# Editing an antibody interface with an FDX-ACB domain

The target is the FDX-ACB domain of the phenylalanine–tRNA ligase beta subunit from Prochlorococcus marinus.

Target sequence: PTVPAMELDLAVIVSKECSCSDLIQAIRKAGKPLLEHVELIDRFEGGQLDPYSCSQAFRLRYRSKDRTLSEDKVNPIHEKVRQALVKQFSAELR

Starting antibody Fv: VH: QVQLQESGPGLVKPSQTLSLTCSFSGFSATSADFRVGWIRQPSGKGLEWLAHISFKDTQYYNPSLKSRLTISKDTSKNQVSLKITSVTAADTAVYFCARLKEFTAAFGSWGQGTLVTVSS VL: DIQMTQSTSSLSASVGDRVTITCRASQSISTNLNWYQQKPGKAVKLLIYWASTLESGVPSRFSGSGSGTDYTLTISSLQQEDFATYFCQQAYSTSLTFGQGTKLEIK

Computed backbone of the complex, before any changes:
């Protein structure tokens, strides 16, 4: 008896010194109350990135406990998450 | 607004340790994008990267010089220091400190440089 | 280490000329290439990063191009203040290296 979730992806370029767990913790904090799950789906080093940087991509699942979410309710929270990573980790949004 | 200034001894005798200090302002040593390093240029020659240090104190050294180099930072003083041991005349150069631009490994802001001469 | 070669050490040109400076890497560097300008008595200035992206405040007459091992810096109409030495630098590996420099002189 659960309502459908909305999934959005988020990719950032950060220093290799920024751990996945620190990024996930910041995402969870900024994504309240609607964010129920975040997971790392990709990590990339090399190629066009400089040697001190990596790209990390996350899948964020948003859900309300009693109604189906719309984009106009999720997008502001998702933008809050994106800006939290910029502020806390000097992340470049992709 | 970003400024870096090198300070050094000017003259060092062979076999001694060369100590350099970079004082900076307009950015923070605690920011996750902090990286400051050293480049040198012998007279009439090209640029040679020596070392840099990150906000978490990860040190990166030019492999050909690594055994002689030590880089460190003092966050409370907004300073980055470089030591080069066992200097010879080949270490005579202008020494620059510079801030790496995030995600490009480009030296985006440079100091004016300080000349160090190794001579008896 | 990745060797960066600027095959021309000195180049003479006149104000108004189009000038191209080349840089070759000993292996592919995936556009992780930066260009710098150095004038005597002045701080070194970053011009271009990621092979072709112009640093803020740099005049639009400067441009960069290239991929793989071969890169160029172009000045479309040379100005008096552009007489300087130009260096390329690779940022592909953690062992950062510069080209030897190309000095641009007044003809």
């Amino acid at each position: 008896p659960t309502v459908p979730a909305m999934e959005l992806d988020l990719a950032v370029i950060v220093s290799k010194e920024c751990s996945c767990s620190d990024l996930i913790q910041a995402i969870r904090k900024a994504g309240k109350p609607l964010l129920e799950h975040v997971e790392l789906i990709d990590r990339f080093e090399g190629g066009q990135l400089d040697p001190y940087s990596c790209s990390q991509a996350f899948r964020l699942r948003y859900r309300s406990k009693d109604r189906t979410l719309s984009e106009d309710k999720v997008n502001p929270i998702h933008e809050k998450v994106r800006q939290a990573l910029v502020k806390q980790f000097s992340a470049e949004l992709r | 607004q970003v400024q870096l200034q090198e300070s050094g001894p000017g003259l060092v005798k062979p076999s001694q340790t060369l100590s350099l200090t970079c004082s900076f302002s307009g950015f923070s040593a605690t920011s996750a994008d902090f990286r400051v390093g050293w480049i040198r240029q012998p007279s009439g020659k090209g640029l040679e990267w020596l070392a840099h240090i990150s906000f978490k104190d990860t040190q990166y050294y030019n492999p050909s010089l690594k055994s002689r180099l030590t880089i460190s930072k003092d966050t409370s003083k907004n300073q980055v220091s470089l030591k080069i041991t066992s200097v010879t005349a080949a270490d005579t150069a202008v020494y620059f400190c510079a801030r790496l631009k995030e995600f490009t490994a480009a030296f985006g802001s440079w100091g004016q440089g300080t000349l160090v001469t190794v001579s008896s | 280490d990745i060797q960066m070669t600027q095959s021309t050490s000195s180049l003479s040109a006149s104000v108004g000329d189009r000038v191209t400076i080349t840089c070759r890497a000993s292996q592919s560097i995936s556009t992780n290439l930066n260009w710098y300008q150095q004038k005597p008595g002045k701080a070194v200035k970053l011009l271009i990063y990621w092979a072709s992206t112009l640093e803020s405040g740099v005049p639009s007459r400067f441009s960069g191009s290239g991929s793989g091992t071969d890169y160029t810096l172009t000045i479309s109409s040379l100005q008096q203040e552009d007489f300087a030495t130009y260096f390329c630098q690779q940022a592909y590996s953690t062992s950062l290296t510069f080209g030897q420099g190309t000095k641009l002189e007044i003809k």

Antibody residues carry H: (heavy chain) or L: (light chain), and target residues have no prefix. Numbering is sequential along each chain.

The site is mostly loops and centres on three stretches: I13 to E17 with nearby D22, Q48 to S53, and Q88 to E92. Every structure and shift in binding described here comes from computation, not experiment. Each mutant is built on, and compared with, the best design so far, called the template.

## CDR-H1 and the CDR3 loops

The first mutant combines H:D33→P and H:L100→K, and it scores far below the template. H:D33 originally rests against S90, while H:L100 grazes Y52. The mutant has no reliable placement on the target. Proline may distort CDR-H1, or lysine may bury a charge.

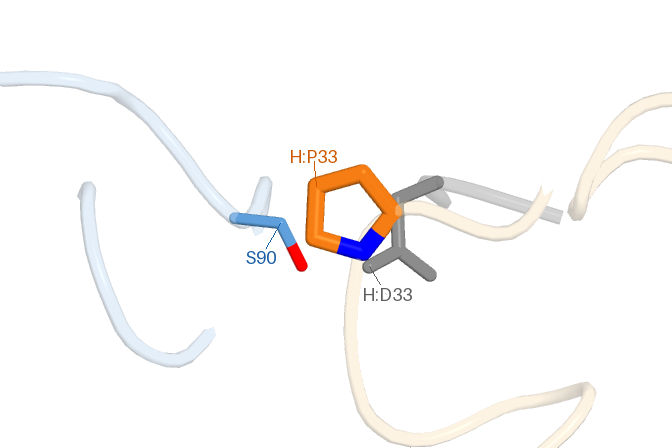
H:D33→P beside S90, with the old side chain gray, the new one orange and the target blue. Only one of the repeated predictions is pictured each time, with dashes for its possible hydrogen bonds; the text goes by what most predictions agree on, which may be fewer bonds.

With L:A91→G and L:T94→E, the modelled interface improves. L:T94 lies against P51 and Y52, making a backbone hydrogen bond to the latter. Glutamate keeps the Y52 contacts and adds a salt bridge to K16, while L:G91 only brushes P51. The charge pair plausibly outweighs losses elsewhere, including the hydrogen bond from H:H52 to Y52, though glycine may also contribute. Both edits enter the template.

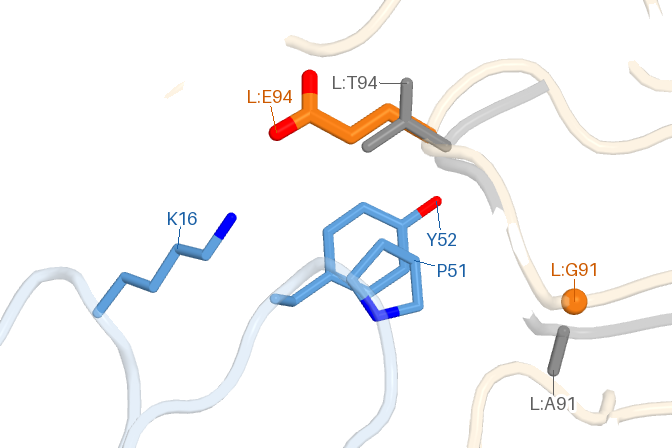
L:T94→E and L:A91→G with K16, P51 and Y52.

H:T104→S alone makes predicted binding far weaker. The threonine forms a backbone hydrogen bond to D50; with serine, the binding geometry becomes uncertain. Serine offers the same backbone, so the missing methyl group may matter for shaping CDR-H3.

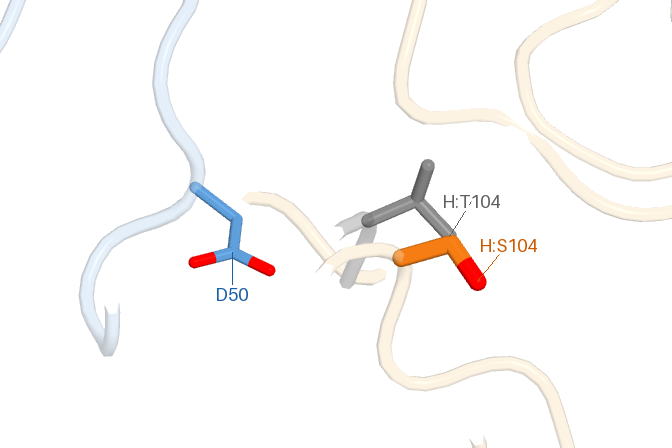
H:T104→S near D50.

## Around E17, Q48 and F89

The mutant carrying H:T58→R, L:W50→F and L:L96→F is far inferior by the score. In the template, H:T58 hydrogen-bonds to E17, L:W50 covers Q48, L49 and D50, and L:L96 skims Y52. No dependable complex emerges. Arginine complements E17 in charge but may be too long here, and either light-chain edit could disturb packing.

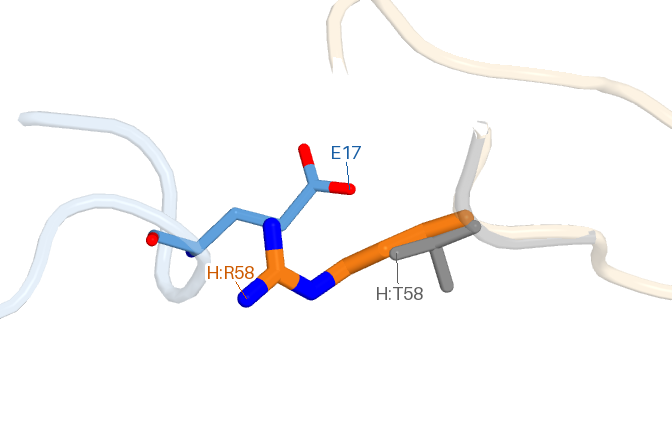
H:T58→R near E17, laid onto the template's pose.

Pairing H:T104→S with L:S30→G also scores far below the template. L:S30 has only glancing contact with G47 and Q48, and the new contacts cannot be assigned reliably. The heavy-chain edit is enough to cause such a drop, and glycine does not rescue it.

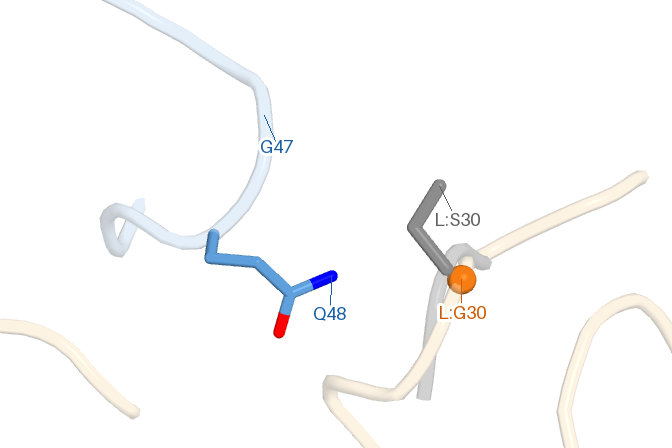
L:S30→G near G47 and Q48, laid onto the template's pose.

After H:A32→T, L:W50→Y and L:Y92→I, the modelled interface deteriorates sharply. H:A32 originally sits against F89, and L:Y92 just reaches P51; the mutant's orientation is unresolved. Once more a smaller ring replaces L:W50, suggesting that tryptophan's broad face matters, although neither mutant isolates it.

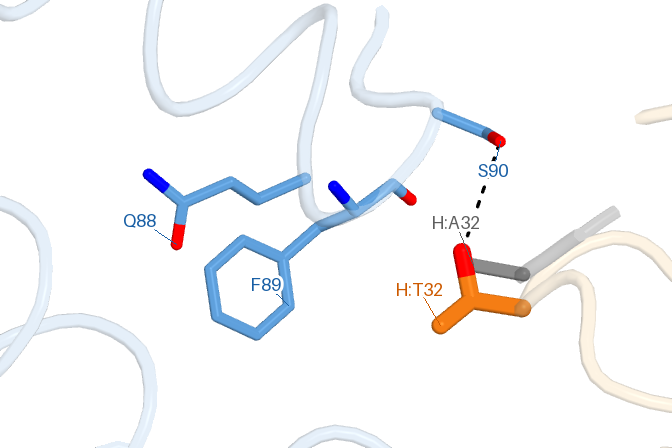
H:A32→T with Q88, F89 and S90.

H:D33→M, L:Y92→F and L:L96→W together give much weaker predicted binding. They replace an acid against S90 and two residues at the fringe of P51 and Y52. Tryptophan might crowd CDR-L3, but without a trustworthy complex the cause stays open.

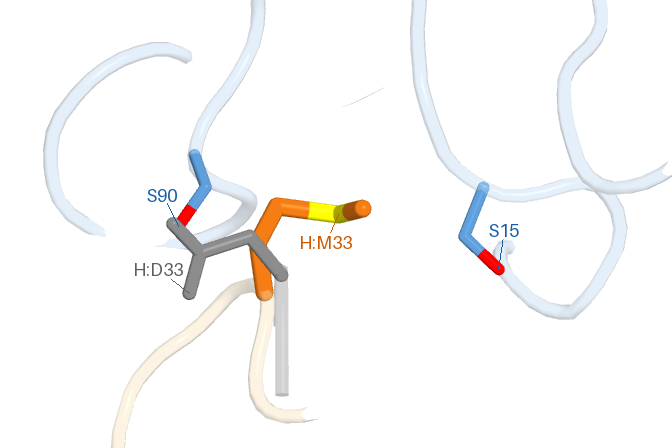
H:D33→M near S15 and S90, laid onto the template's pose.

## The surroundings of Y52

Combining H:H52→N with H:T104→S leaves the score about level. The antibody adopts a different pose: H:N52 hydrogen-bonds to Q48 where histidine had lain against Y52, and H:S104 has no lasting target contact. This rearrangement may explain why serine is tolerated here. The template stays unchanged.

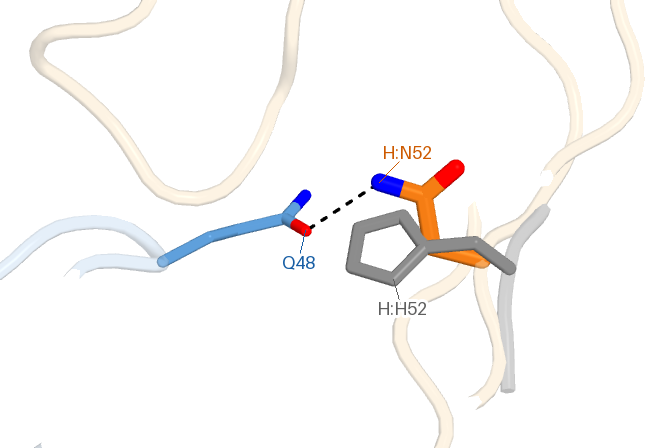
H:H52→N with Q48, the old binder laid onto the new pose.

The single edit H:L100→I scores above the template and is carried forward. Leucine's faint contact with Y52 gives way to no persistent contact. Elsewhere, H:R35 gains a salt bridge to E17, and L:E94 loses its backbone hydrogen bond to Y52. The benefit is probably indirect: isoleucine branches closer to the backbone and may adjust how CDR-H3 sits.

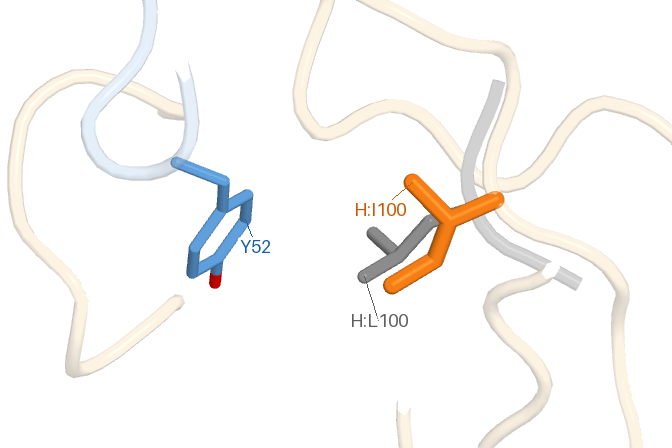
H:L100→I near Y52.

With H:H52→P, H:T58→W and L:Y92→M, predicted binding is far weaker. The heavy-chain edits remove a ring that meets Y52 and a small polar residue bonded to E17; L:Y92 is peripheral. No well-defined complex remains. Proline's constrained backbone and tryptophan's bulk could each disrupt CDR-H2.

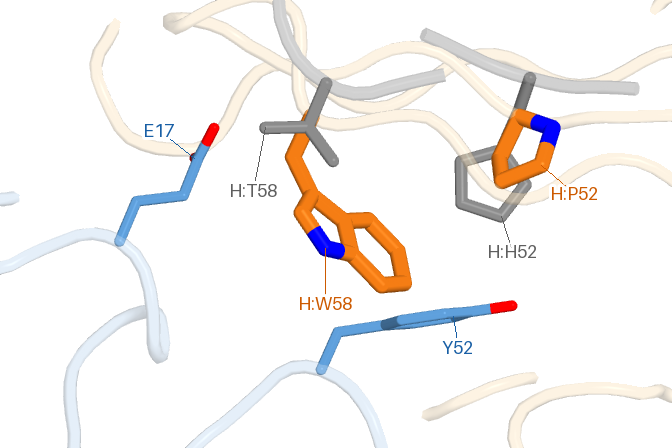
H:T58→W and H:H52→P with E17 and Y52.

The mutant with H:Y60→L, H:E102→A and L:L96→P is superior by the score. H:L60 preserves packing against Y52, H:A102 gives up contact with S90, and L:P96 remains at the edge of Y52. H:K56 and H:T58 gain backbone hydrogen bonds to E17, while H:R35 loses its bonds to S15 and E17, and H:F55 leaves E17. A better fit of the CDR-H2 backbone may explain the gain, but no single edit can be credited. All three join the template.

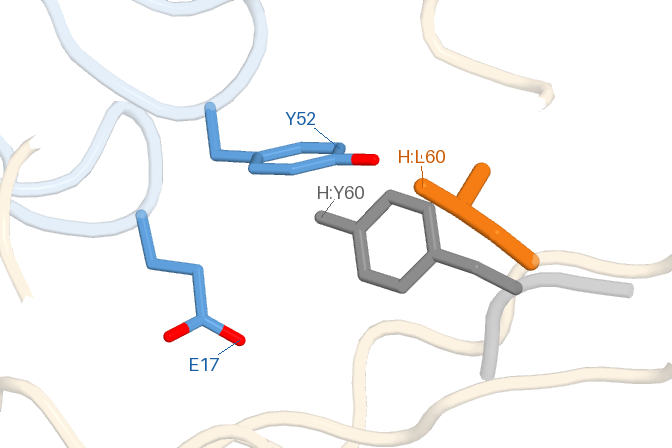
H:Y60→L with E17 and Y52.

## From D22 across to S90

Under H:K56→R and H:A105→Y, the modelled interface deteriorates greatly. Arginine retains the D22 salt bridge and contact with E17, and tyrosine reaches D50 as well as P51. However, H:H52 loses the hydrogen bond it makes to Y52 in this template, and H:T58 loses its backbone bond and packing with E17. The larger side chains may displace their neighbours.

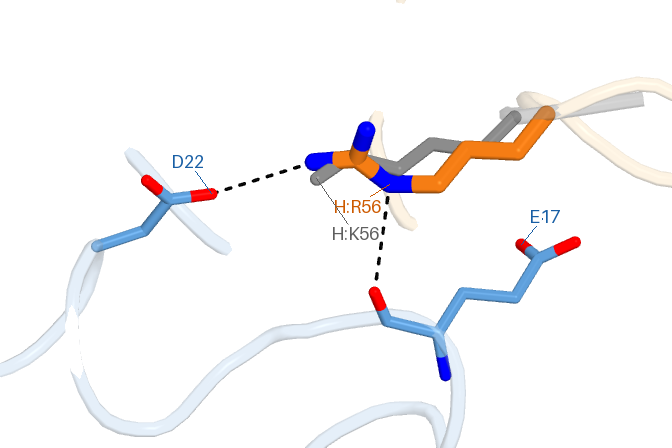
H:K56→R with E17 and D22.

H:I100→L with L:P96→V scores below the template. Leucine presses more fully against Y52, L:V96 stays marginal, and H:F55 regains contact with E17. These added contacts do not explain the decline, though it agrees with the earlier preference for isoleucine.

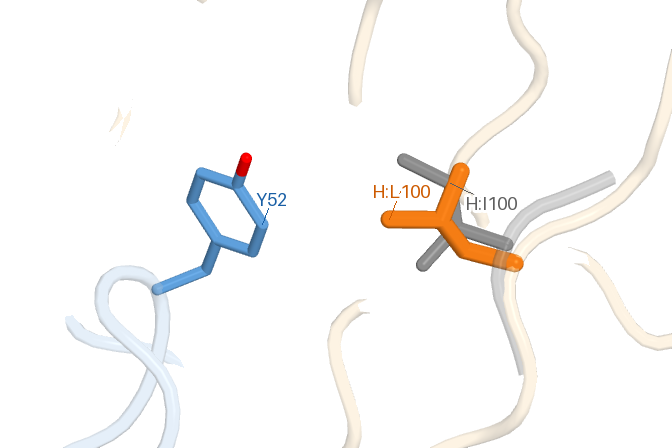
H:I100→L beside Y52.

For H:A32→Y with H:R35→V, predicted binding is weaker. Tyrosine keeps F89 and also reaches C18, but valine loses arginine's packing against Y52. H:T58 again loses its backbone bond and packing with E17. The losses seem to outweigh the new contacts, which include some from CDR-H3.

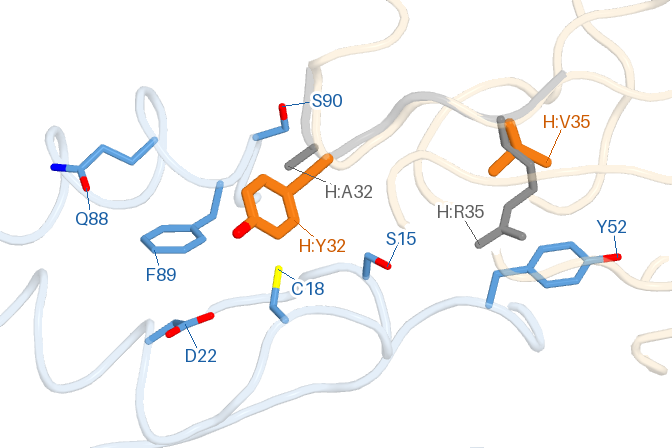
H:A32→Y and H:R35→V with target residues including C18, Y52 and F89.

The combination H:S31→A, H:D33→N and L:E94→V is inferior by the score. Alanine lacks the hydroxyl that bonds to S90, although H:N33 still rests there. Valine keeps the Y52 contacts but cannot pair with K16. Either polar loss could contribute, as could the reduced contact of H:T58 with E17 and H:L60 with Y52.

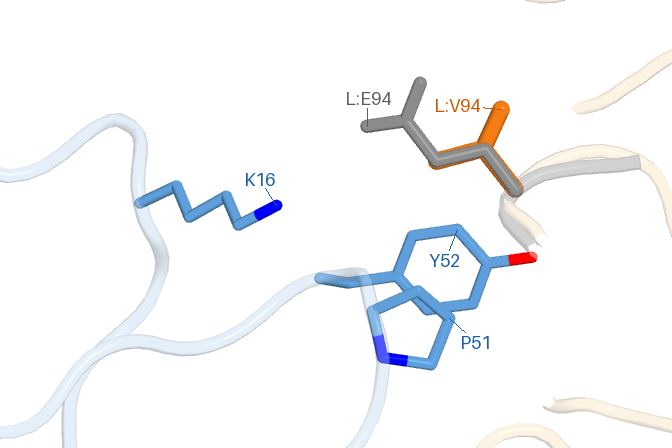
L:E94→V with K16, P51 and Y52.

## The whole interface

The best design carries H:Y60→L, H:L100→I, H:E102→A, L:A91→G, L:T94→E and L:L96→P. It scores far above the start, and its interface is modelled with confidence.

Final sequence: VH: QVQLQESGPGLVKPSQTLSLTCSFSGFSATSADFRVGWIRQPSGKGLEWLAHISFKDTQLYNPSLKSRLTISKDTSKNQVSLKITSVTAADTAVYFCARIKAFTAAFGSWGQGTLVTVSS VL: DIQMTQSTSSLSASVGDRVTITCRASQSISTNLNWYQQKPGKAVKLLIYWASTLESGVPSRFSGSGSGTDYTLTISSLQQEDFATYFCQQGYSESPTFGQGTKLEIK

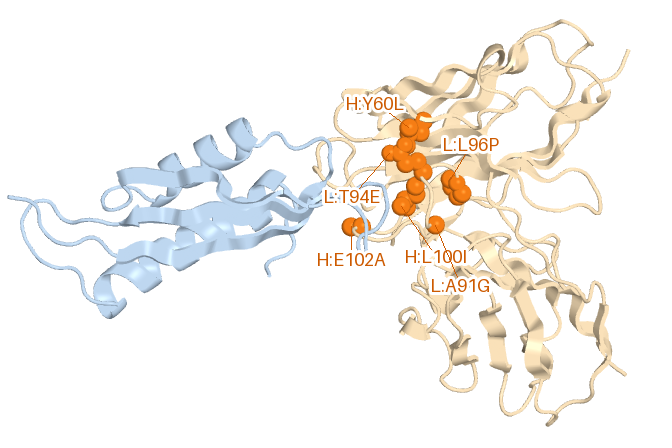
The final complex, with the target pale blue, the binder pale orange and the changed side chains as orange spheres.

The predictions favor a binder that surrounds Y52 with packing surfaces, here H:R35, H:H52, H:L60 and L:E94. They favor hydrogen bonds to E17 from small polar H:S54 and H:T58 and the CDR-H2 backbone, along with complementary charges: L:E94 for K16 and H:K56 for D22.

Aromatic faces cover the flanks, with H:F103 against I13, A91 and E92, and L:W50 over Q48 to D50. Small residues complete the fit: H:A32 at F89, H:A105 at P51 and H:S31 bonded to S90. Within CDR-H3, single edits support the β-branched H:I100 and H:T104, probably for loop shape.

The predictions disfavor mutants that add bulk at H:A32, H:T58 or H:A105, shrink L:W50, or put proline at H:D33 or H:H52, though these warnings all rest on combined edits. Extra contact tends not to help when it loosens the network around E17 and Y52.